# Fitting a nanobody to a strand edge on a (2Fe-2S)-binding protein

The exposed edge of a β-strand poses a double chemical problem: its backbone offers hydrogen bonds that demand precise alignment, while the side chains around it mix oily and charged surfaces. Here that edge belongs to a (2Fe-2S)-binding protein from Sphingobacteriales bacterium UPWRP_1, possibly just one domain of it, and the binder is a 126-residue nanobody. Every structure and binding outcome below is computed, not measured.

Target: MDYNWVKIAGSLPEGKELIARNTVAQLLVQGKRLYLANFDGGYYAGDARCPHAGGAMDKGWLNEKGQIVCPLHRFCFNLETGQNTDGEGFSVQTYPIRQLPDGFYIGFPVRKWWFW

Starting nanobody: QVQLVESGGGSVQAGGSLRLSCAASGNTSGISVMGWFRQAPGKEREGVAALSTSTGETYYADSVKGRFTVSLDNAKNTVYLQMNSLKPEDTALYYCAAGQTVIILKSGLIFSEPYWGQGTQVTVSA

Predicted starting complex, target first:
């Protein structure tokens, strides 16, 4: 999978977190609303729009299992896969976060020809 | 490349009003937030007000909430800051900012590589 990498933050001093551990922040990238989550030092991103009823995932929180919780109906989603963990069949699109020496990047899949 | 040009700064007595403008030119297609920061002498630059270009949501520092209003004219690519009930502590160099990405926290805003204007001085006398 080829990704278009977009910088979302510069480098941090050693020991500093981009966002507080076990929290969710709003992330806006080129007009796209996303959540950004820090679970125990790992960074995860995905679409802000909850697939169930359009709730704002970027205003949600993380539960004790490290799942993101939509505030509208409290559905939970796996941070890596975006799959609902409550037994429903819907998912949220996720995007990788990379930390490089100069900062943090989010990856979007390259969309070349599969939309003819 | 985005260029930002501020205008509307000046001197005013406490209780007065000013309206700042920031005209954006160049390739603005990737900008997701535009807004205003300020820096008073001896202080760090702080976010004053911002507006998401994608959602229309606005963000204000607690010190200016209810007194300042940020708005966007998409046709002119211009963000405004209406400043009412000005106080001496609002005296600062005001910067327009625009970014492709922003992280929005309770504690403020994080831009990766924002575009900045040159700044416009606002001075509020007692």
């Amino acid at each position: 999978m080829d990704y278009n990498w977009v910088k979302i933050a510069g480098s941090l001093p050693e020991g500093k977190e981009l966002i507080a551990r076990n929290t969710v922040a709003q992330l806006l990238v080129q007009g796209k609303r996303l959540y950004l989550a820090n679970f125990d030092g790992g960074y995860y991103a995905g679409d802000a729009r909850c697939p169930h009823a359009g709730g704002a995932m970027d205003k949600g929180w993380l539960n004790e299992k490290g799942q993101i919780v939509c505030p509208l109906h409290r559905f939970c989603f796996n941070l890596e896969t975006g799959q609902n963990t409550d037994g429903e069949g819907f998912s949220v699109q996720t995007y990788p976060i990379r930390q490089l020496p100069d900062g943090f990047y989010i990856g979007f899949p390259v969309r070349k020809w599969w939309f003819w | 490349q985005v260029q930002l040009v501020e205008s509307g700064g000046g001197s005013v007595q406490a209780g007065g009003s000013l309206r700042l403008s920031c005209a954006a030119s160049g390739n603005t297609s990737g900008i997701s937030v535009m807004g205003w920061f300020r820096q008073a002498p001896g202080k760090e630059r702080e976010g004053v007000a911002a507006l998401s270009t994608s959602t229309g949501e606005t963000y204000y520092a607690d010190s200016v909430k209810g007194r300042f209003t940020v708005s966007l004219d998409n046709a002119k690519n211009t963000v405004y800051l209406q400043m009412n009930s000005l106080k001496p502590e609002d005296t600062a160099l005001y910067y327009c900012a625009a970014g492709q990405t922003v992280i929005i926290l309770k504690s403020g805003l994080i831009f990766s590589e924002p575009y900045w204007g040159q700044g416009t001085q606002v001075t509020v006398s007692a």

Numbering runs sequentially along each chain, not by an antibody scheme, and all mutations are the binder's. At the start, CDR3 residues Q100, V102 and I104 pair their backbones with target Q30, L28 and Q26, while S112 and E113 meet target K7. This design is the first running best.

## T55W/I104M

T55 in CDR2 has no stable contact, while I104 in CDR3 pairs with target Q26 and rests against Q26 and L28. How is a candidate carrying T55W/I104M predicted to fare against the running best?

Likely worse. W55 reaches target R33 and M104 keeps the isoleucine's contacts, but binder S112 leaves target A9. These contacts do not clearly explain the decline.

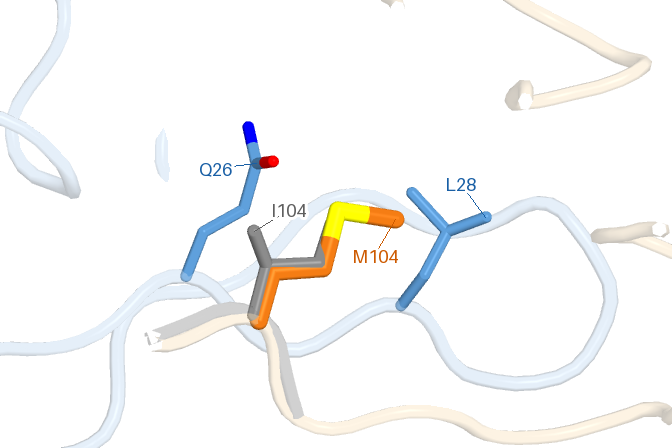
I104M beside target Q26 and L28, with the old side chain gray, the new one orange and target residues blue. Here and below, any dashes link polar atoms that lie close in one sampled model; the text goes by what most predictions agree on, which may be fewer bonds.

## Y59G/T101D/S112D

Y59 in CDR2 grazes target Q26. In CDR3, T101 and S112 both hydrogen-bond to target K7's backbone; T101 touches I8 and V29, and S112 touches K7, I8 and A9. Is Y59G/T101D/S112D a stronger or weaker predicted binder?

Far weaker, with no reliable placement on the target. Burying carboxylates beside oily side chains is probably costly, though losing the tyrosine may also matter.

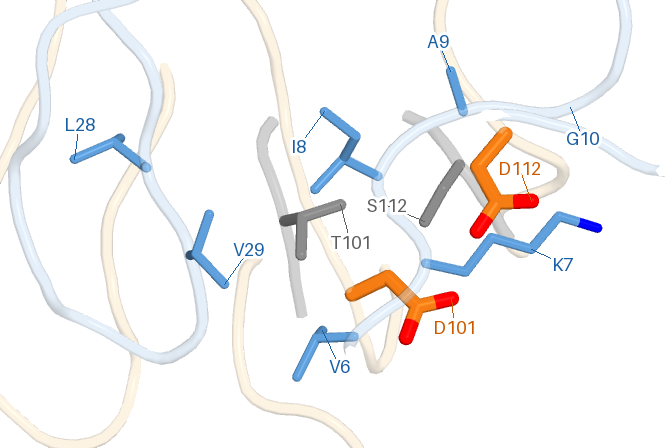
S112D and T101D with target V6 to G10, L28 and V29.

## G30N/T55D/E113R

G30 in CDR1 and T55 make no lasting contact, while E113 in CDR3 forms a salt bridge with target K7. Does G30N/T55D/E113R help or hurt in the model?

It hurts. N30 meets target Q30, D55 stays unengaged, and R113 puts a positive charge near target K7. Binder T101 and S112 also lose contacts with that lysine. Repulsion is a plausible cause, though not isolated.

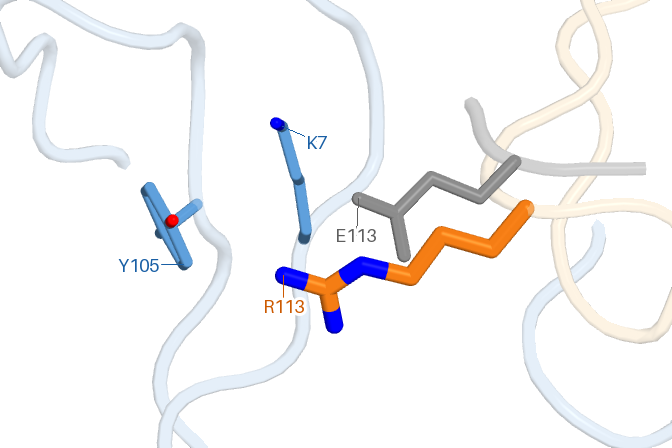
E113R with target K7 and Y105.

## V102L/I104P/G108N

V102 pairs with and touches target L28, I104 pairs with Q26 and touches both, and G108, further along CDR3, is unengaged. Would V102L/I104P/G108N be expected to mature affinity?

Yes, predicted affinity rises, and this becomes the running best. L102 keeps the pairing. P104, lacking an amide hydrogen, loses its backbone bond but still touches target Q26, and N108 stays free.

Elsewhere, binder S32 bonds to target G31's backbone, I103 trades target L36 for L27, and I110 reaches A9. Binder T101 loses its bond to target K7, and L105 leaves I19. Proline may stiffen the loop usefully, but no single mutation can claim the gain.

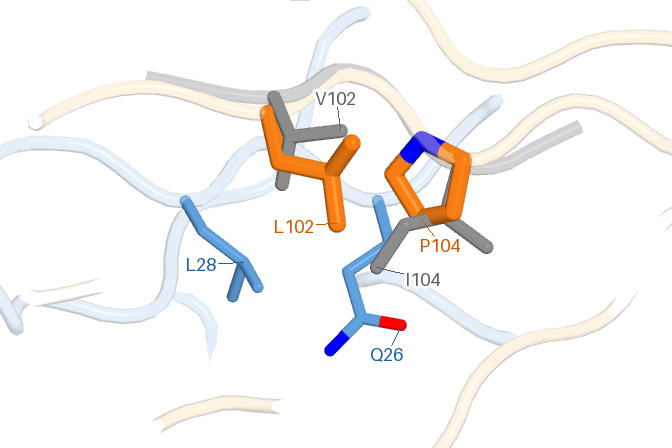
V102L and I104P with target Q26 and L28.

## S32K/S112Y

S32 in CDR1 touches target Q30 and bonds to G31's backbone. S112 lies against target K7 and I8, bonding to K7's backbone. With S32K/S112Y introduced, what happens to predicted binding?

It falls sharply, and the model finds no convincing arrangement. Both serines sit close to target backbone, so larger replacements may crowd the interface.

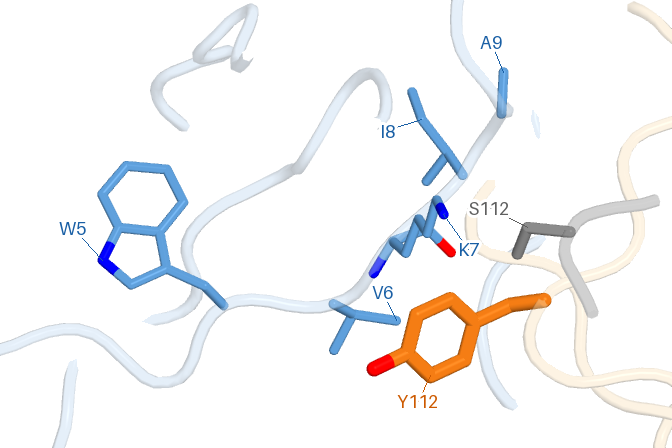
S112Y laid onto the earlier design's pose, with target W5 to A9.

## Y59S/T101Y/L102V

Y59 now hydrogen-bonds to target Q26 and touches Q26 and L28. T101 nestles against target I8 and V29, and L102 pairs with L28. How would Y59S/T101Y/L102V likely compare with the running best?

Far worse, with no trustworthy pose. Valine served at 102 in the starting design, so suspicion falls more on the ring added at 101 or the ring removed at 59.

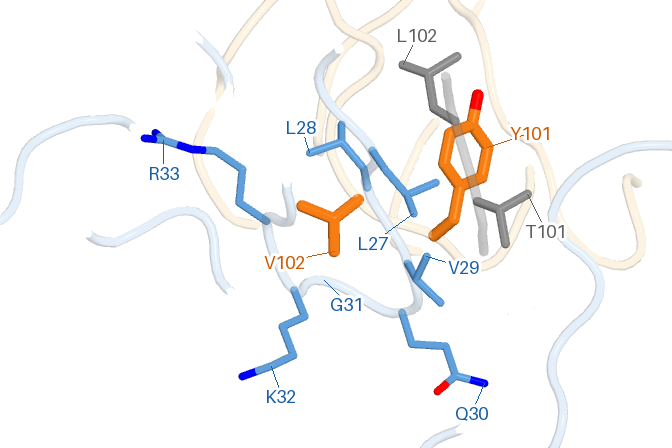
T101Y and L102V laid onto the earlier design's pose, with target L27 to R33.

## I103T/P104K

I103 in CDR3 contacts target L18 and L27, and P104 rests on Q26. Is I103T/P104K computed to be stronger or weaker?

Weaker. T103 now touches target I8 and V29 and bonds to Q30's backbone, while K104 pairs with L28. The loop appears to have slipped by two residues, and binder S32, Q100 and I110 lose contacts. Removing an oily anchor, the proline or both may allow the slip.

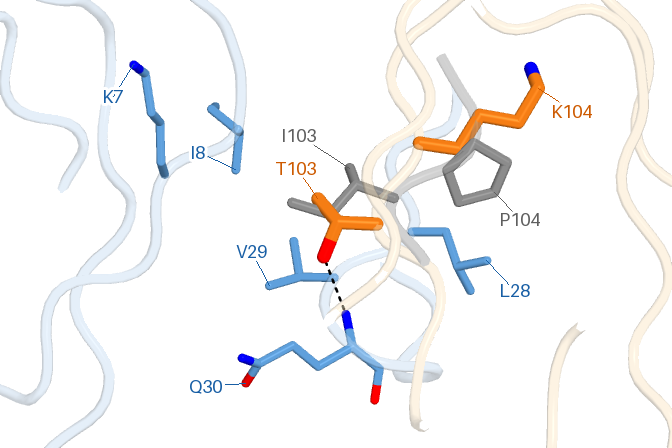
I103T and P104K, with the old binder laid onto the new pose, near target K7, I8 and L28 to Q30.

## S32Q/T101V

S32 meets target Q30 and bonds to G31, while T101 touches I8 and V29. Does S32Q/T101V help or hurt predicted binding?

It hurts badly. Q32 touches target Q30 and G31 without the hydrogen bond, and V101 keeps the threonine's neighbours. Binder I110 leaves target A9, and S112 stops resting against K7. Valine matches threonine in shape, so the cost may lie in either lost hydroxyl or in glutamine's length.

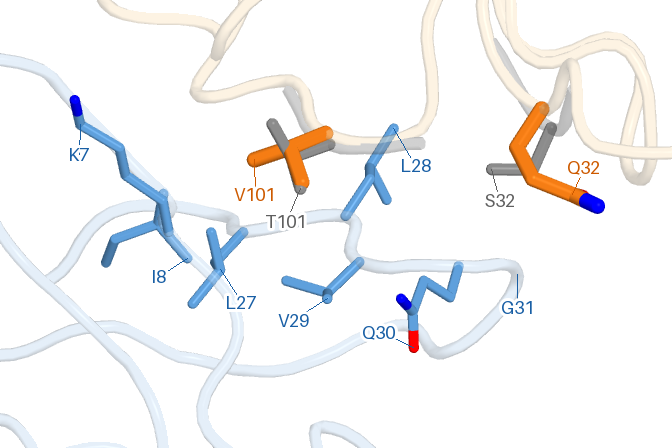
T101V and S32Q with target K7, I8 and L27 to G31.

## T101S/S112T

T101 lies against target I8 and V29, and S112 against K7 and I8. T101S/S112T removes a methyl group from one and adds it to the other. Would that mature affinity in the model?

No, predicted affinity erodes severely, and the binder cannot be placed with confidence. Perhaps 101 needs its methyl for filling space, or 112 tolerates branching poorly; this pair cannot separate the two.

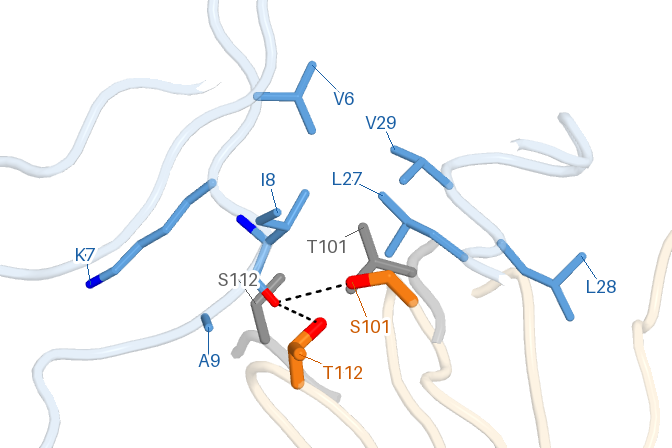
T101S and S112T with target V6 to A9 and L27 to V29.

## K106P/S112A

K106 in CDR3 has no steady partner, while S112 touches target K7 and I8 and bonds to K7's backbone. What does K106P/S112A do to predicted binding?

Binding increases, making this the running best. A112 keeps both neighbours without the hydrogen bond, so that bond seems dispensable. P106 stays off the target, yet binder I103 regains target L36 and L105 regains I19. A stiffer loop, a snugger alanine or both may seat these oily side chains better.

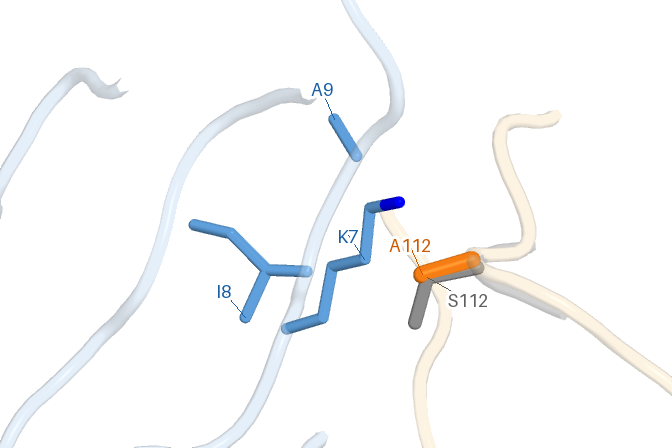
S112A with target K7, I8 and A9.

## S54E

S54 in CDR2 only brushes target G31. How is S54E expected to fare against the running best?

About on par, so it is not carried forward. E54 rests against target G31 but forms no salt bridge. A contact at the rim probably contributes little.

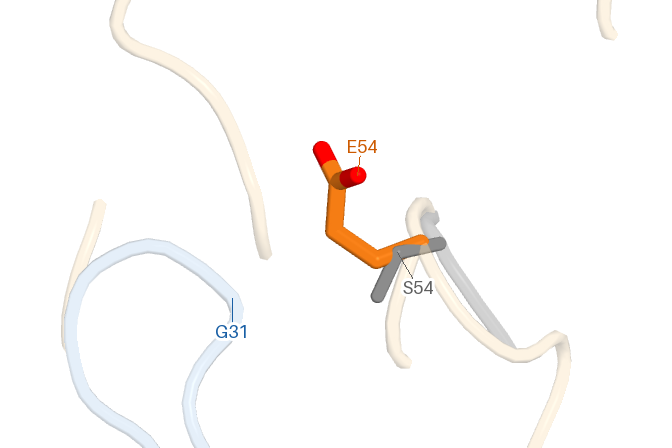
S54E beside target G31.

## F111M

F111 in CDR3 makes no consistent contact with the target. Is F111M a stronger or weaker binder in the prediction?

Stronger, and it becomes the running best. M111 is also out of contact, but binder I103 now reaches target I8. As the only mutation, it earns the credit. The effect is presumably indirect, with flexible methionine letting the loop settle differently.

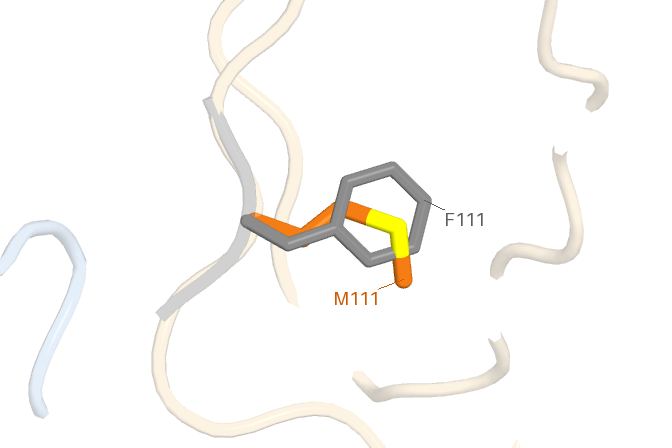
F111M, with no target residue near enough to be drawn.

## S32L/I103W

S32 touches target Q30 and bonds to G31, while I103 sits among target I8, L18, L27 and L36. Is S32L/I103W predicted to help or hurt?

It hurts greatly, leaving no dependable pose. Tryptophan may overfill the hydrophobic pocket, and leucine cannot supply serine's hydrogen bond. Either could be responsible.

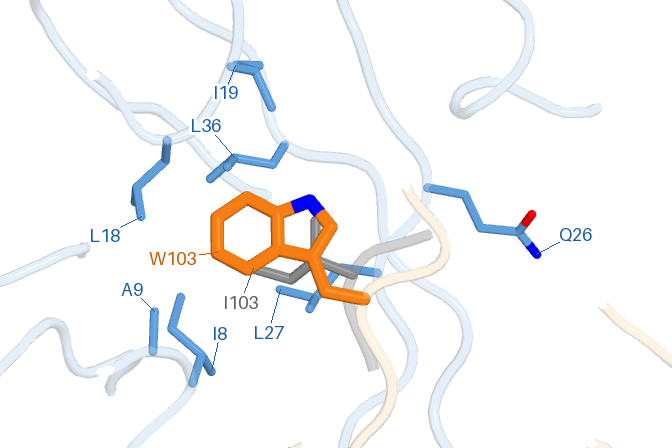
I103W among target I8, A9, L18, I19, Q26, L27 and L36.

## L102Y

L102 pairs its backbone with target L28 and leans against that residue. Would L102Y count as affinity-maturing in the model?

No, predicted affinity drops steeply. Y102 keeps both interactions, but binder I103 loses target I8 and L36. Valine and leucine both fit at 102, so the larger ring probably disturbs how the neighbouring isoleucine sits.

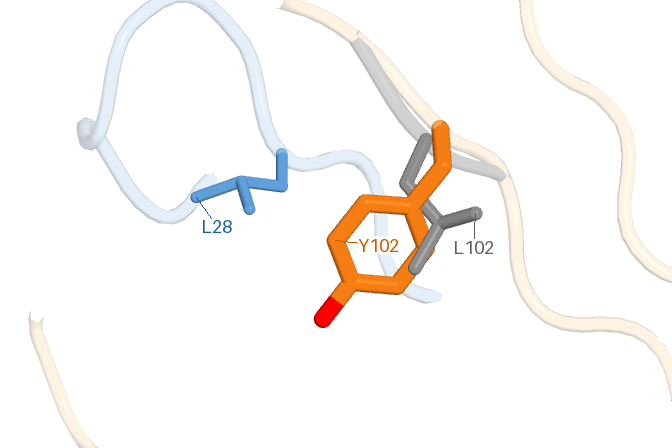
L102Y beside target L28.

## S54Y/Q100Y/A112F

S54 skims target G31. Q100 engages target Q30 through backbone pairing, a further hydrogen bond and close contact, and A112 touches K7 and I8. With S54Y/Q100Y/A112F, what happens to computed binding?

It decreases. Y54 meets target G31 and F112 spreads across K7 to G10, but Y100 keeps only the backbone pairing. Binder S32 loses its bond to target G31, and I103 loses I8 and L36. The rings seem to add surface contact at the expense of the central fit.

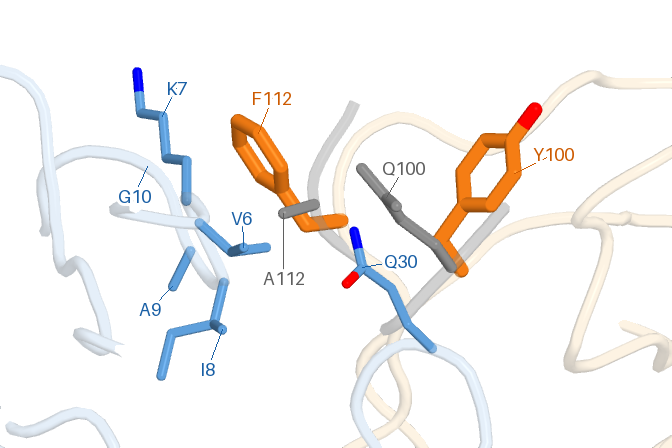
A112F and Q100Y with target V6 to G10 and Q30.

## E57F/L102F/I103L

E57 in CDR2 forms a salt bridge with target R33, L102 pairs with L28, and I103 contacts I8, L18, L27 and L36. How would E57F/L102F/I103L likely fare?

Far worse. F57 gives up the bridge and touches target Q26 and L28, while binder Y59 loses L28. F102 keeps its pairing, and L103 misses target I8. The earlier tyrosine result makes the ring at 102 a suspect, though all three mutations may contribute.

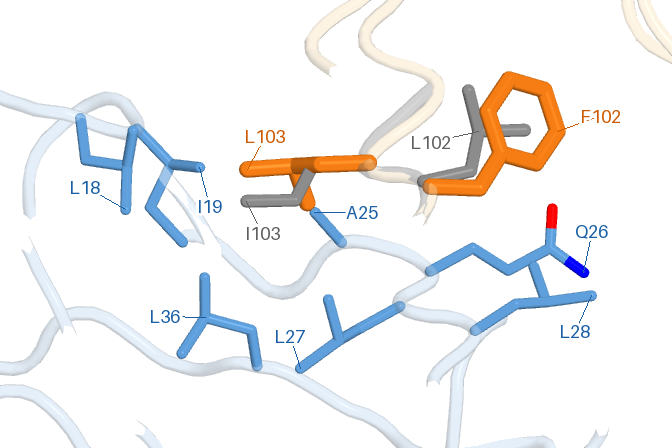
I103L and L102F with target L18, I19, A25 to L28 and L36.

## E57N/E113D

E57 and E113 form salt bridges with target R33 and K7, respectively. Is E57N/E113D predicted to be stronger or weaker?

Neither, so the running best stands. N57 loses steady contact, while D113 keeps the bridge to target K7. This suggests that the R33 bridge is worth little and that either acid can serve at 113.

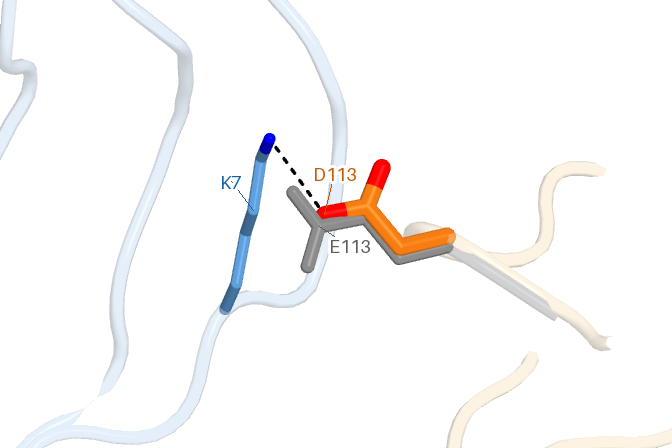
E113D beside target K7.

## Y59D/L102K/I110E

Y59 and L102 both touch target L28, with L102 also pairing to its backbone, and I110 in CDR3 touches A9. Does Y59D/L102K/I110E help or hurt in the model?

It hurts severely, and no credible pose emerges. Each mutation puts a charge against a nonpolar target residue, probably costing hydration without offering a partner in return.

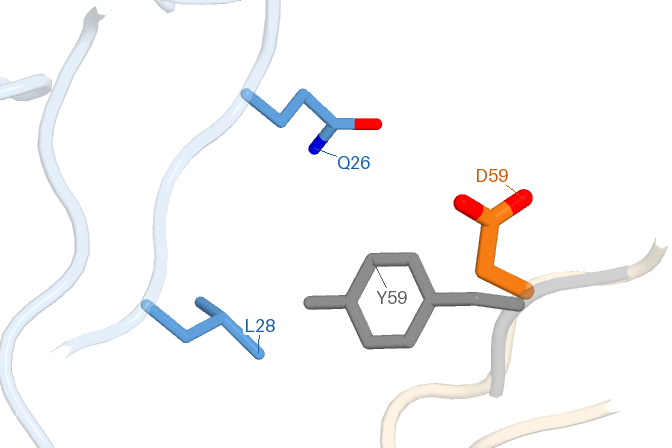
Y59D laid onto the earlier design's pose, with target Q26 and L28.

## What this target wants from a binder

The overall best design carries V102L/I104P/K106P/G108N/F111M/S112A, all in CDR3. Its modelled interface is confident, and it is predicted to bind far better than the start.

Final nanobody: QVQLVESGGGSVQAGGSLRLSCAASGNTSGISVMGWFRQAPGKEREGVAALSTSTGETYYADSVKGRFTVSLDNAKNTVYLQMNSLKPEDTALYYCAAGQTLIPLPSNLIMAEPYWGQGTQVTVSA

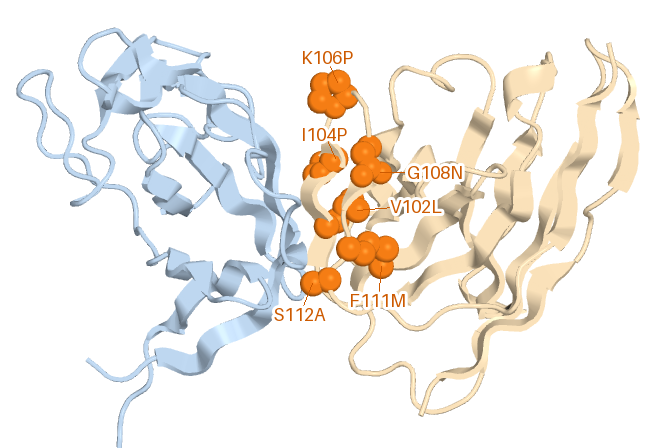
The whole final complex, target pale blue and binder pale orange, with side chains that differ from the start as orange spheres.

The predictions favor a CDR3 that pairs with target Q30 and L28 through binder Q100 and a modest aliphatic residue at 102, with leucine in the best design. At 103 they favor isoleucine, reaching target I8, L18, L27 and L36. Binder Y59, L105 and I110 cover target L28, I19 and A9.

They also favor serine at 32, threonine at 101, a small residue such as alanine at 112, and an acid at 113 facing target K7, although these positions were only varied alongside others. Loop shape appears to matter too: methionine at 111 improves predicted binding without touching the target, and prolines at 104 and 106 each accompany a gain. Binder positions 54 and 57 look more forgiving.

The predictions argue against an aromatic ring at 102 and, less directly, against bulk at 32, 101, 103 or 112, charges on the oily patches, and a positive residue opposite target K7.